# Shaping a nanobody against a lettuce response regulator domain

The target is a response regulatory domain-containing protein from Lactuca, possibly just one domain of it: MTRLRAVVVDDQRGQLMYASRMLRTSSFEVIAAVESGEAALDFLGLTGENDVKVDVDLILTDHDMTGISGYELLLELKKSELSNVPVVILSADANEERVKKCMDGGALMFLEKPLQAKDVANVYNAIVE

The starting binder is a 117-residue nanobody: QVQLQESGGGLVQAGGSLRLSCKASGIILSSSLTTWYRQAPGKERELVALIDPDGEIDTVDSVKGRFTISRDNVQNTVYLEMNNLKPEDTAVYYCNAVDLRRLEHYWGQGTQVTVSS

Co-folded model of the target and the binder:
Amino acid sequence: MTRLRAVVVDDQRGQLMYASRMLRTSSFEVIAAVESGEAALDFLGLTGENDVKVDVDLILTDHDMTGISGYELLLELKKSELSNVPVVILSADANEERVKKCMDGGALMFLEKPLQAKDVANVYNAIVE
Amino acid sequence: QVQLQESGGGLVQAGGSLRLSCKASGIILSSSLTTWYRQAPGKERELVALIDPDGEIDTVDSVKGRFTISRDNVQNTVYLEMNNLKPEDTAVYYCNAVDLRRLEHYWGQGTQVTVSS
Repeated sequence: MTRLRAVVVDDQRGQLMYASRMLRTSSFEVIAAVESGEAALDFLGLTGENDVKVDVDLILTDHDMTGISGYELLLELKKSELSNVPVVILSADANEERVKKCMDGGALMFLEKPLQAKDVANVYNAIVE
Repeated sequence: QVQLQESGGGLVQAGGSLRLSCKASGIILSSSLTTWYRQAPGKERELVALIDPDGEIDTVDSVKGRFTISRDNVQNTVYLEMNNLKPEDTAVYYCNAVDLRRLEHYWGQGTQVTVSS
């Protein structure tokens, strides 16, 4: 299996650690684990004079964060030169309205926390197929 | 059948130490992602520390420097060494293992840790 390059975004440190380790012990390389949507945009070169393009295959983000939400991050990414990068939303609250909103916004998948091993496999397969 | 059995909990005075054990059968912990969680009364279950198949560890900031996770592959056991215990460490501690080949999650029944002042 080819290892895919992932950015993980979650403002709760324990959640960030867990998701990052779950990805690393599977088919992903975690190239950044950041604590805000703003930090994710900075890392990805979308907030300033940074010309360096980041080669990324997945952005895995929490929905409910201080600052910009995972949904707002999704929309910013879809407006950017990274519009083709898959975005997966994690949430403790996966009600139908929220799921529909994120999927309509272009999310690859919407997953309920906690991230499970089968979720990681499903995300990988959805990207490489 | 997979079983995770925690042991080593109990009552200890503040500043004391405990070593929790998570002994597994039916699953090989050296091929698993193993995590210690804790849950205090009225609070959400929270991650404390984890160890992956490569032996790489992470520990949450609130216990960093005081708690150490480790694995004995021969005994198929993961440990949580807890030092300089504080009353806020009082909780039920749970072992969780993720079998990365079967894509399955397993939980122990928990062990109570009570830290008195």

The site centers on a target helix bearing Met17, Tyr18, Arg21, Met22 and Thr25, with a second patch around Gln116 and Ala117. Initially, the nanobody's CDR1 and CDR2 loops face the helix, while CDR3 spans both patches. Residues are numbered sequentially along each chain, not by an antibody scheme.

All structures and binding outcomes here are computed, and none is measured. Each mutant is built on, and compared with, the best design so far, called the current lead.

## Around the target's Arg21

The first mutant changes aspartate 58 to isoleucine in CDR2 and is predicted to bind far worse. The aspartate lies against the target's Met17 and forms a salt bridge with its Arg21. Isoleucine cannot pair with that positive charge, which may be why the model finds no convincing complex.

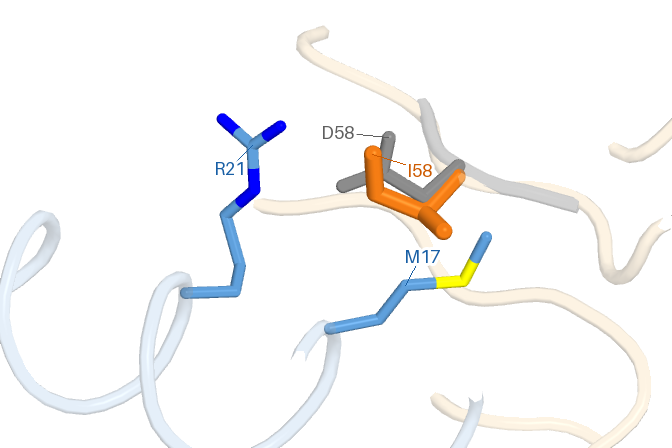
Aspartate 58 to isoleucine, overlaid on the earlier pose near the target's Met17 and Arg21, with the old side chain gray, the new one orange and target residues blue. Here and below, any dashes link polar atoms that lie close in one sampled model; some don't hold up in repeat predictions, and the text doesn't count them.

Next come leucine 33 to isoleucine in CDR1, proline 53 to aspartate in CDR2 and histidine 105 to asparagine in CDR3. Predicted affinity rises, and this becomes the current lead. Ile33 keeps the target's Arg21 but trades Met22 for Tyr18. Where proline only grazed the target's Thr25, Asp53 makes a salt bridge with Arg21. Asn105 hydrogen-bonds to the target's Tyr18, giving up histidine's contacts with Gln116 and Ala117.

The pose also shifts, pairing the binder's Asp58 with the target's Arg13. Each arginine now has its own aspartate, a plausible benefit, though no single substitution can take the credit.

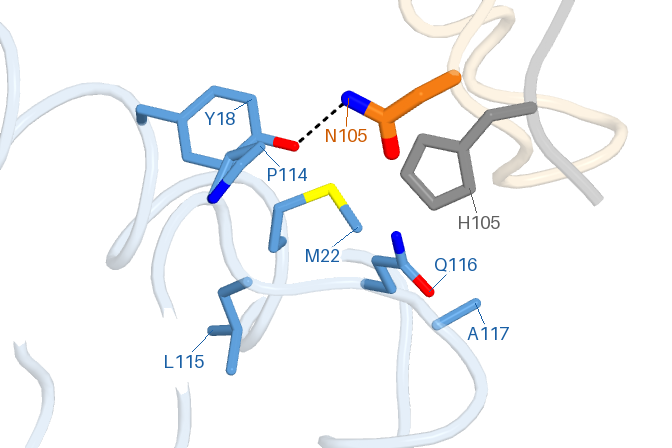
Histidine 105 to asparagine, with the target's Tyr18, Met22 and Pro114 through Ala117.

## CDR2 and CDR3 along the helix

Combining leucine 50 to tyrosine, isoleucine 57 to leucine and leucine 103 to phenylalanine is expected to reduce affinity sharply. In the lead, Leu50 rests on the target's Met17 and Tyr18, Ile57 brushes Met17, and Leu103 meets Thr25 and Ala117. The mutant has no reliable placement, and the three effects cannot be separated.

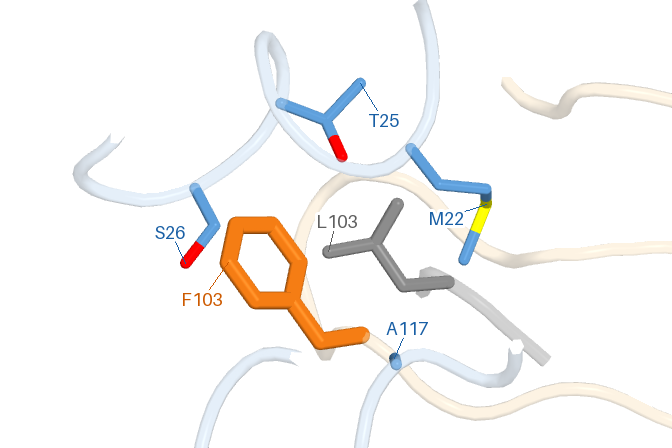
Leucine 103 to phenylalanine, near the target's Met22, Thr25, Ser26 and Ala117.

With leucine 50 to phenylalanine, aspartate 58 to tyrosine and asparagine 105 to lysine, predicted affinity is much lower, and the docking is uncertain. Tyrosine cannot replace the salt bridge to the target's Arg13, and the other changes put bulkier groups beside its Tyr18. Any of these could contribute.

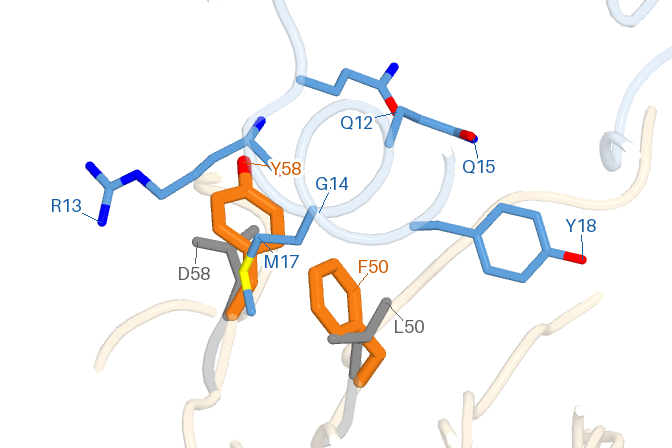
Aspartate 58 to tyrosine and leucine 50 to phenylalanine, overlaid on the earlier pose beside the target's Arg13, Gly14, Met17 and Tyr18.

Aspartate 53 to threonine, alone, scores far below the current lead. Threonine is polar but neutral, so it cannot keep the salt bridge to the target's Arg21. No dependable pose emerges, suggesting that this arrangement relies on the charge.

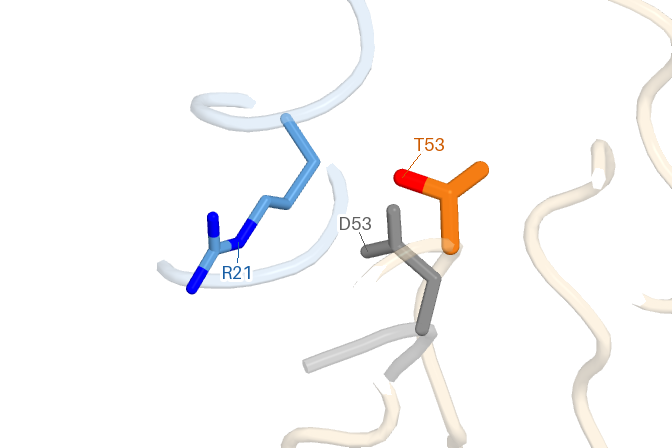
Aspartate 53 to threonine, beside the target's Arg21.

Changing leucine 100 to glutamate in CDR3 makes predicted affinity fall steeply. The leucine leans on the target's Arg21, so an acid might seem a natural fit, yet the complex becomes uncertain. Arginine also has a hydrocarbon stem, and with the binder's Asp53 already pairing its charge, nonpolar contact may be more useful here.

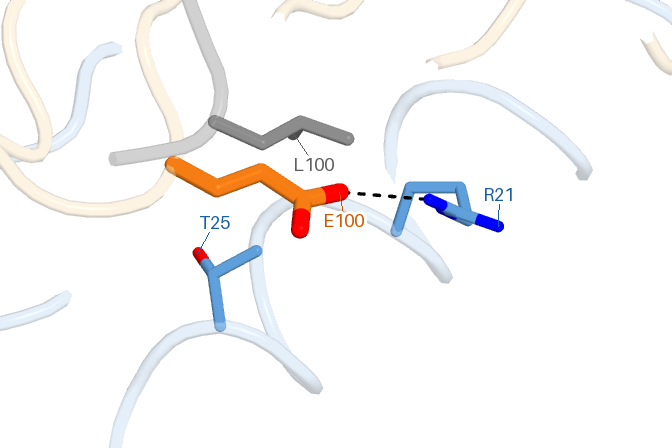
Leucine 100 to glutamate, with the target's Arg21 and Thr25.

Leucine 103 to phenylalanine, now by itself, is predicted to bind better and is carried forward. Leucine reaches the target's Thr25 and Ala117; the ring adds Met22, Ser26 and Val120, apparently filling a largely nonpolar space between two helices. The binder's Asn105 also gains contact with the target's Gln116 and a hydrogen bond to the Ala117 backbone. The earlier triple mutant's loss therefore probably involves position 50 or 57.

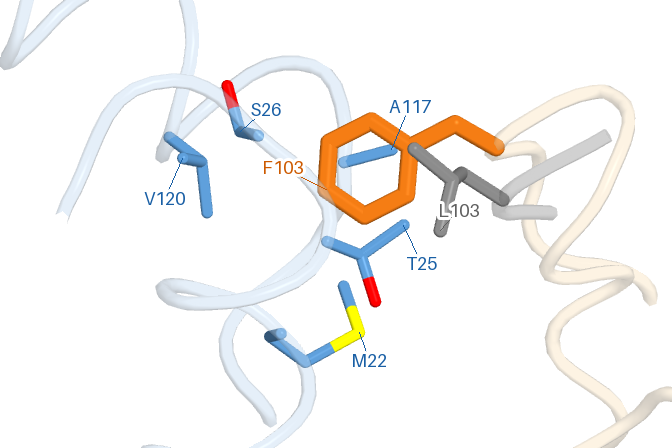
Leucine 103 to phenylalanine, among the target's Met22, Thr25, Ser26, Ala117 and Val120.

For glutamate 56 to arginine in CDR2, predicted affinity is far lower, with no trustworthy pose. The glutamate only skims the target's Met17, so contacts do not explain this. Repulsion from the target's arginines is one possibility.

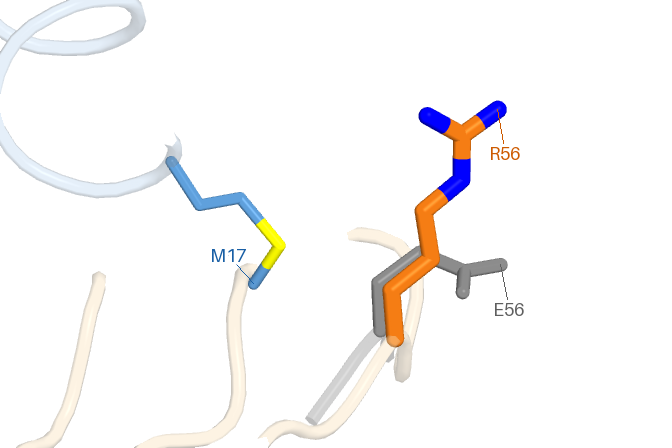
Glutamate 56 to arginine, near the target's Met17.

A mutant with aspartate 58 to phenylalanine, leucine 100 to valine and glutamate 104 to glycine is predicted to bind worse. Phe58 still touches the target's Arg13 and Gly14 but loses the salt bridge, the hydrogen bond to Gly14's backbone and the Met17 contact. In a shifted pose, Val100 trades the target's Arg21 for Met22, while the backbones of Val100 and Gly104 hydrogen-bond to its Thr25 and Gln116, respectively. The gains, including a salt bridge from the binder's Asp54 to Arg21, seem not to cover the losses.

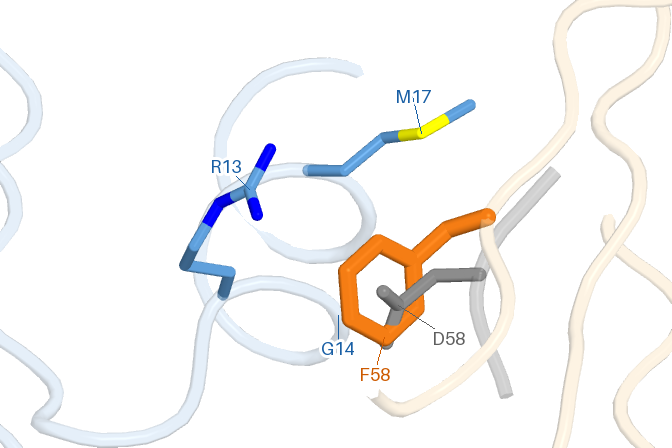
Aspartate 58 to phenylalanine, with the target's Arg13, Gly14 and Met17.

Phenylalanine 103 to isoleucine is expected to reduce affinity. Of the ring's partners on the target, only Ala117 remains, and the binder's Leu100 loses Thr25. Being hydrophobic seems insufficient without the ring's reach.

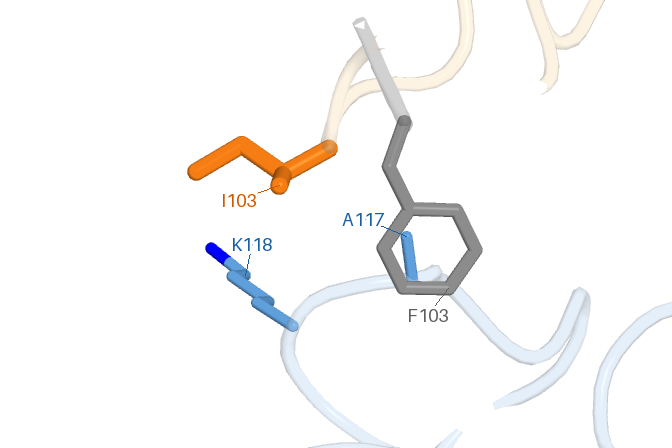
Phenylalanine 103 to isoleucine, with the old binder overlaid on the new pose near the target's Ala117 and Lys118.

## The loops around the target's Tyr18

Threonine 35 to phenylalanine in CDR1, leucine 100 to aspartate and phenylalanine 103 to valine together score far below the current lead, and the model cannot settle on a complex. Thr35 lies at the edge of the target's Tyr18, where a ring may not fit. The other substitutions echo earlier losses: an acid at 100 and a smaller side chain at 103.

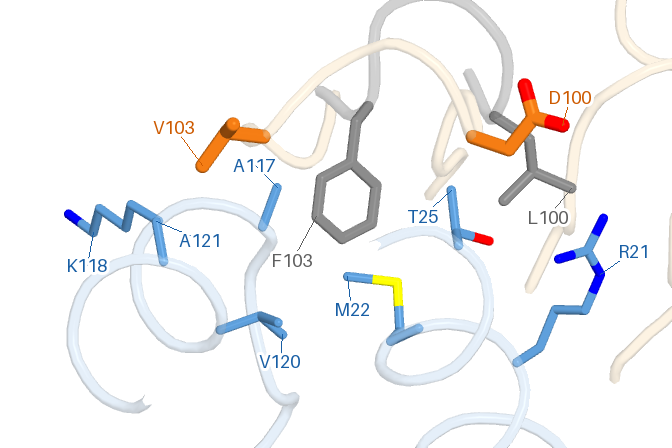
Phenylalanine 103 to valine and leucine 100 to aspartate, overlaid on the earlier pose near the target's Arg21, Met22, Thr25, Ala117 and Val120.

After leucine 50 to glutamine, aspartate 58 to tyrosine and asparagine 105 to leucine, predicted affinity drops heavily. No clear pose remains. Glutamine puts a polar group against the target's Met17 and Tyr18, tyrosine removes the charge facing Arg13, and leucine's side chain cannot hydrogen-bond to Tyr18.

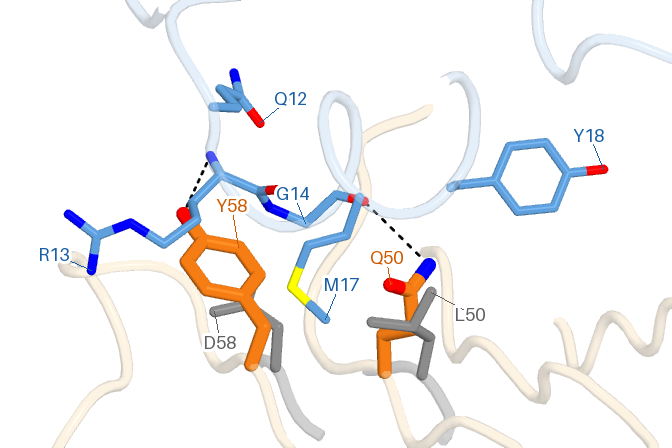
Aspartate 58 to tyrosine and leucine 50 to glutamine, beside the target's Arg13, Gly14, Met17 and Tyr18.

Within CDR2, leucine 50 to lysine, aspartate 53 to isoleucine and glutamate 56 to serine give a mutant predicted to bind much worse, with its placement in doubt. The loop loses two acids, including the partner of the target's Arg21, and gains a positive charge, probably a poor match for an arginine-bearing helix.

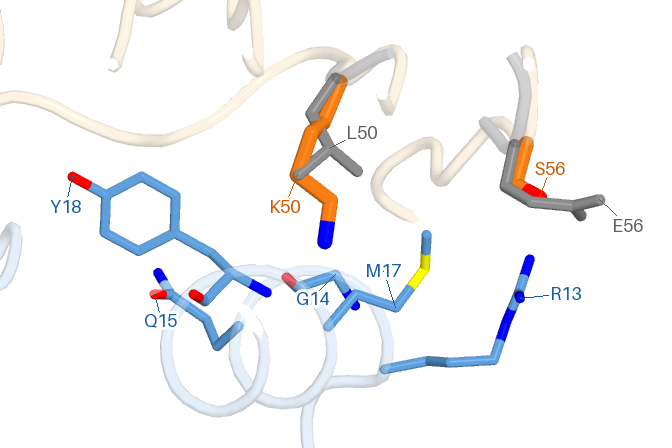
Leucine 50 to lysine and glutamate 56 to serine, overlaid on the earlier pose along the target's Arg13, Gly14, Gln15, Met17 and Tyr18.

Aspartate 58 to serine, leucine 100 to glycine and asparagine 105 to aspartate are together expected to reduce affinity greatly, and no credible complex appears. Serine gives up the salt bridge to the target's Arg13, and glycine has no side chain to cover Arg21 and Thr25. Aspartate lacks asparagine's hydrogen-bond donor, which may matter beside the target's Tyr18 and Ala117.

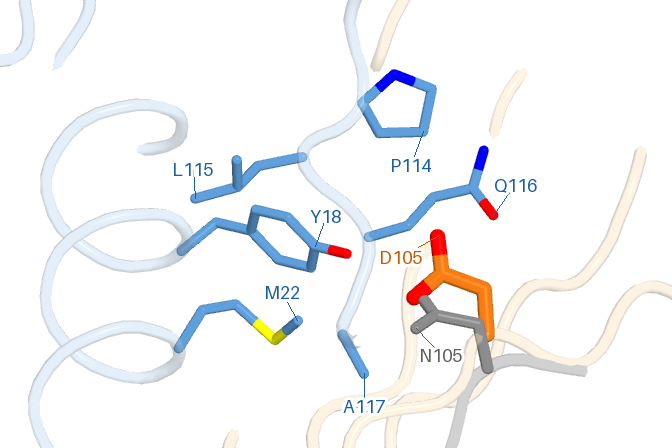
Asparagine 105 to aspartate, overlaid on the earlier pose with the target's Tyr18, Met22 and Pro114 through Ala117.

## CDR3 from base to tip

Asparagine 96 to valine, at the base of CDR3, is expected to enhance affinity and becomes the current lead. Asparagine just brushes the target's Tyr18, and valine makes no lasting target contact, so the effect looks indirect. Valine suits beta strands and may steady the loop's base. Elsewhere, the binder's Arg45 gains a hydrogen bond to the backbone of the target's Lys113, while Leu50 loses its contact with Met17.

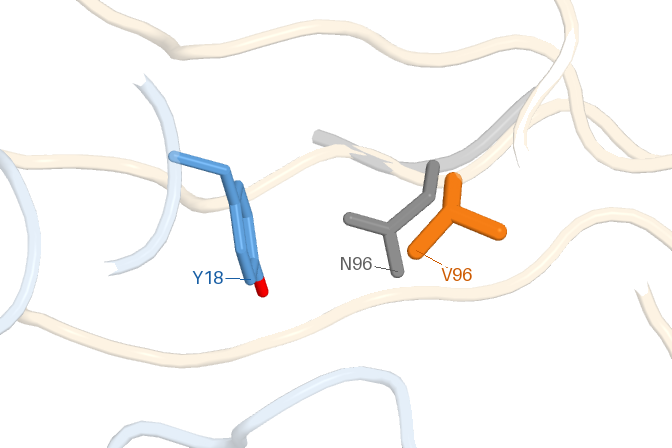
Asparagine 96 to valine, near the target's Tyr18.

Returning phenylalanine 103 to leucine sends predicted affinity far lower. Leucine keeps the target's Thr25 and Ala117 but loses Met22, Ser26 and Val120. The binder's Arg45 and Asn105 also lose their hydrogen bonds to the target backbone, suggesting that the ring helps seat the wider interface.

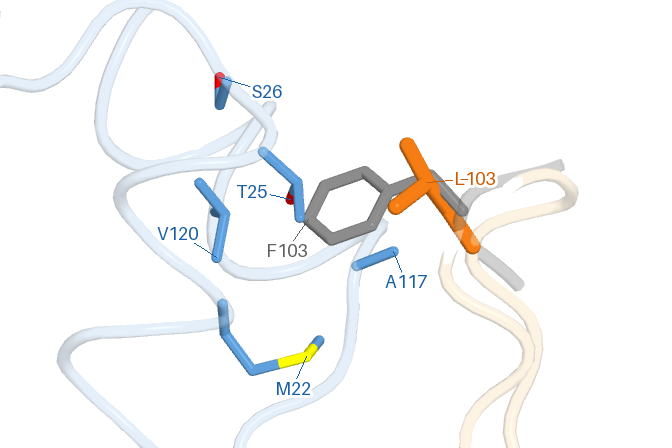
Phenylalanine 103 to leucine, among the target's Met22, Thr25, Ser26, Ala117 and Val120.

## What this target wants

The best design carries Ile33, Asp53, Val96, Phe103 and Asn105. It has a confidently modelled interface and is predicted to bind far better than the start: QVQLQESGGGLVQAGGSLRLSCKASGIILSSSITTWYRQAPGKERELVALIDDDGEIDTVDSVKGRFTISRDNVQNTVYLEMNNLKPEDTAVYYCVAVDLRRFENYWGQGTQVTVSS

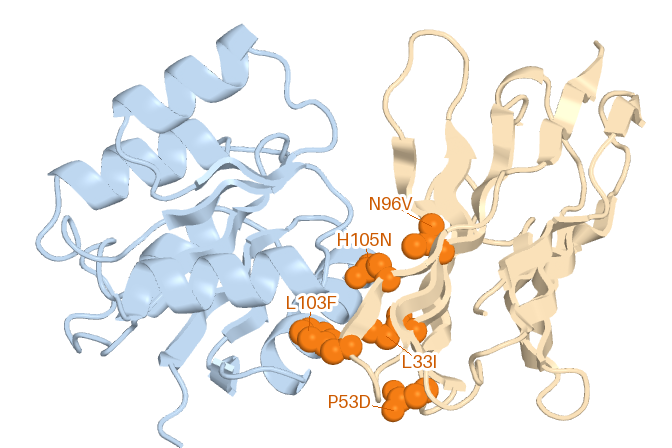
The final complex, with the target pale blue, the binder pale orange and side chains that differ from the start as orange spheres.

The predictions favor aspartates at binder positions 53 and 58, facing the target's Arg21 and Arg13. They favor phenylalanine at 103, spanning from the target's Met22 to Val120, leucine at 100 against Arg21 and Thr25, and valine at 96 behind the interface.

Around the target's Tyr18, the best design uses nonpolar Ile33, Leu50 and Val98, plus a hydrogen bond from Asn105, though none is tested alone. Its framework adds Tyr37 and Trp107 against the target's Pro114, and a salt bridge from Arg45 to Glu112.

The predictions argue against neutralizing either aspartate, placing arginine at 56 or an acid at 100, or shrinking the ring at 103.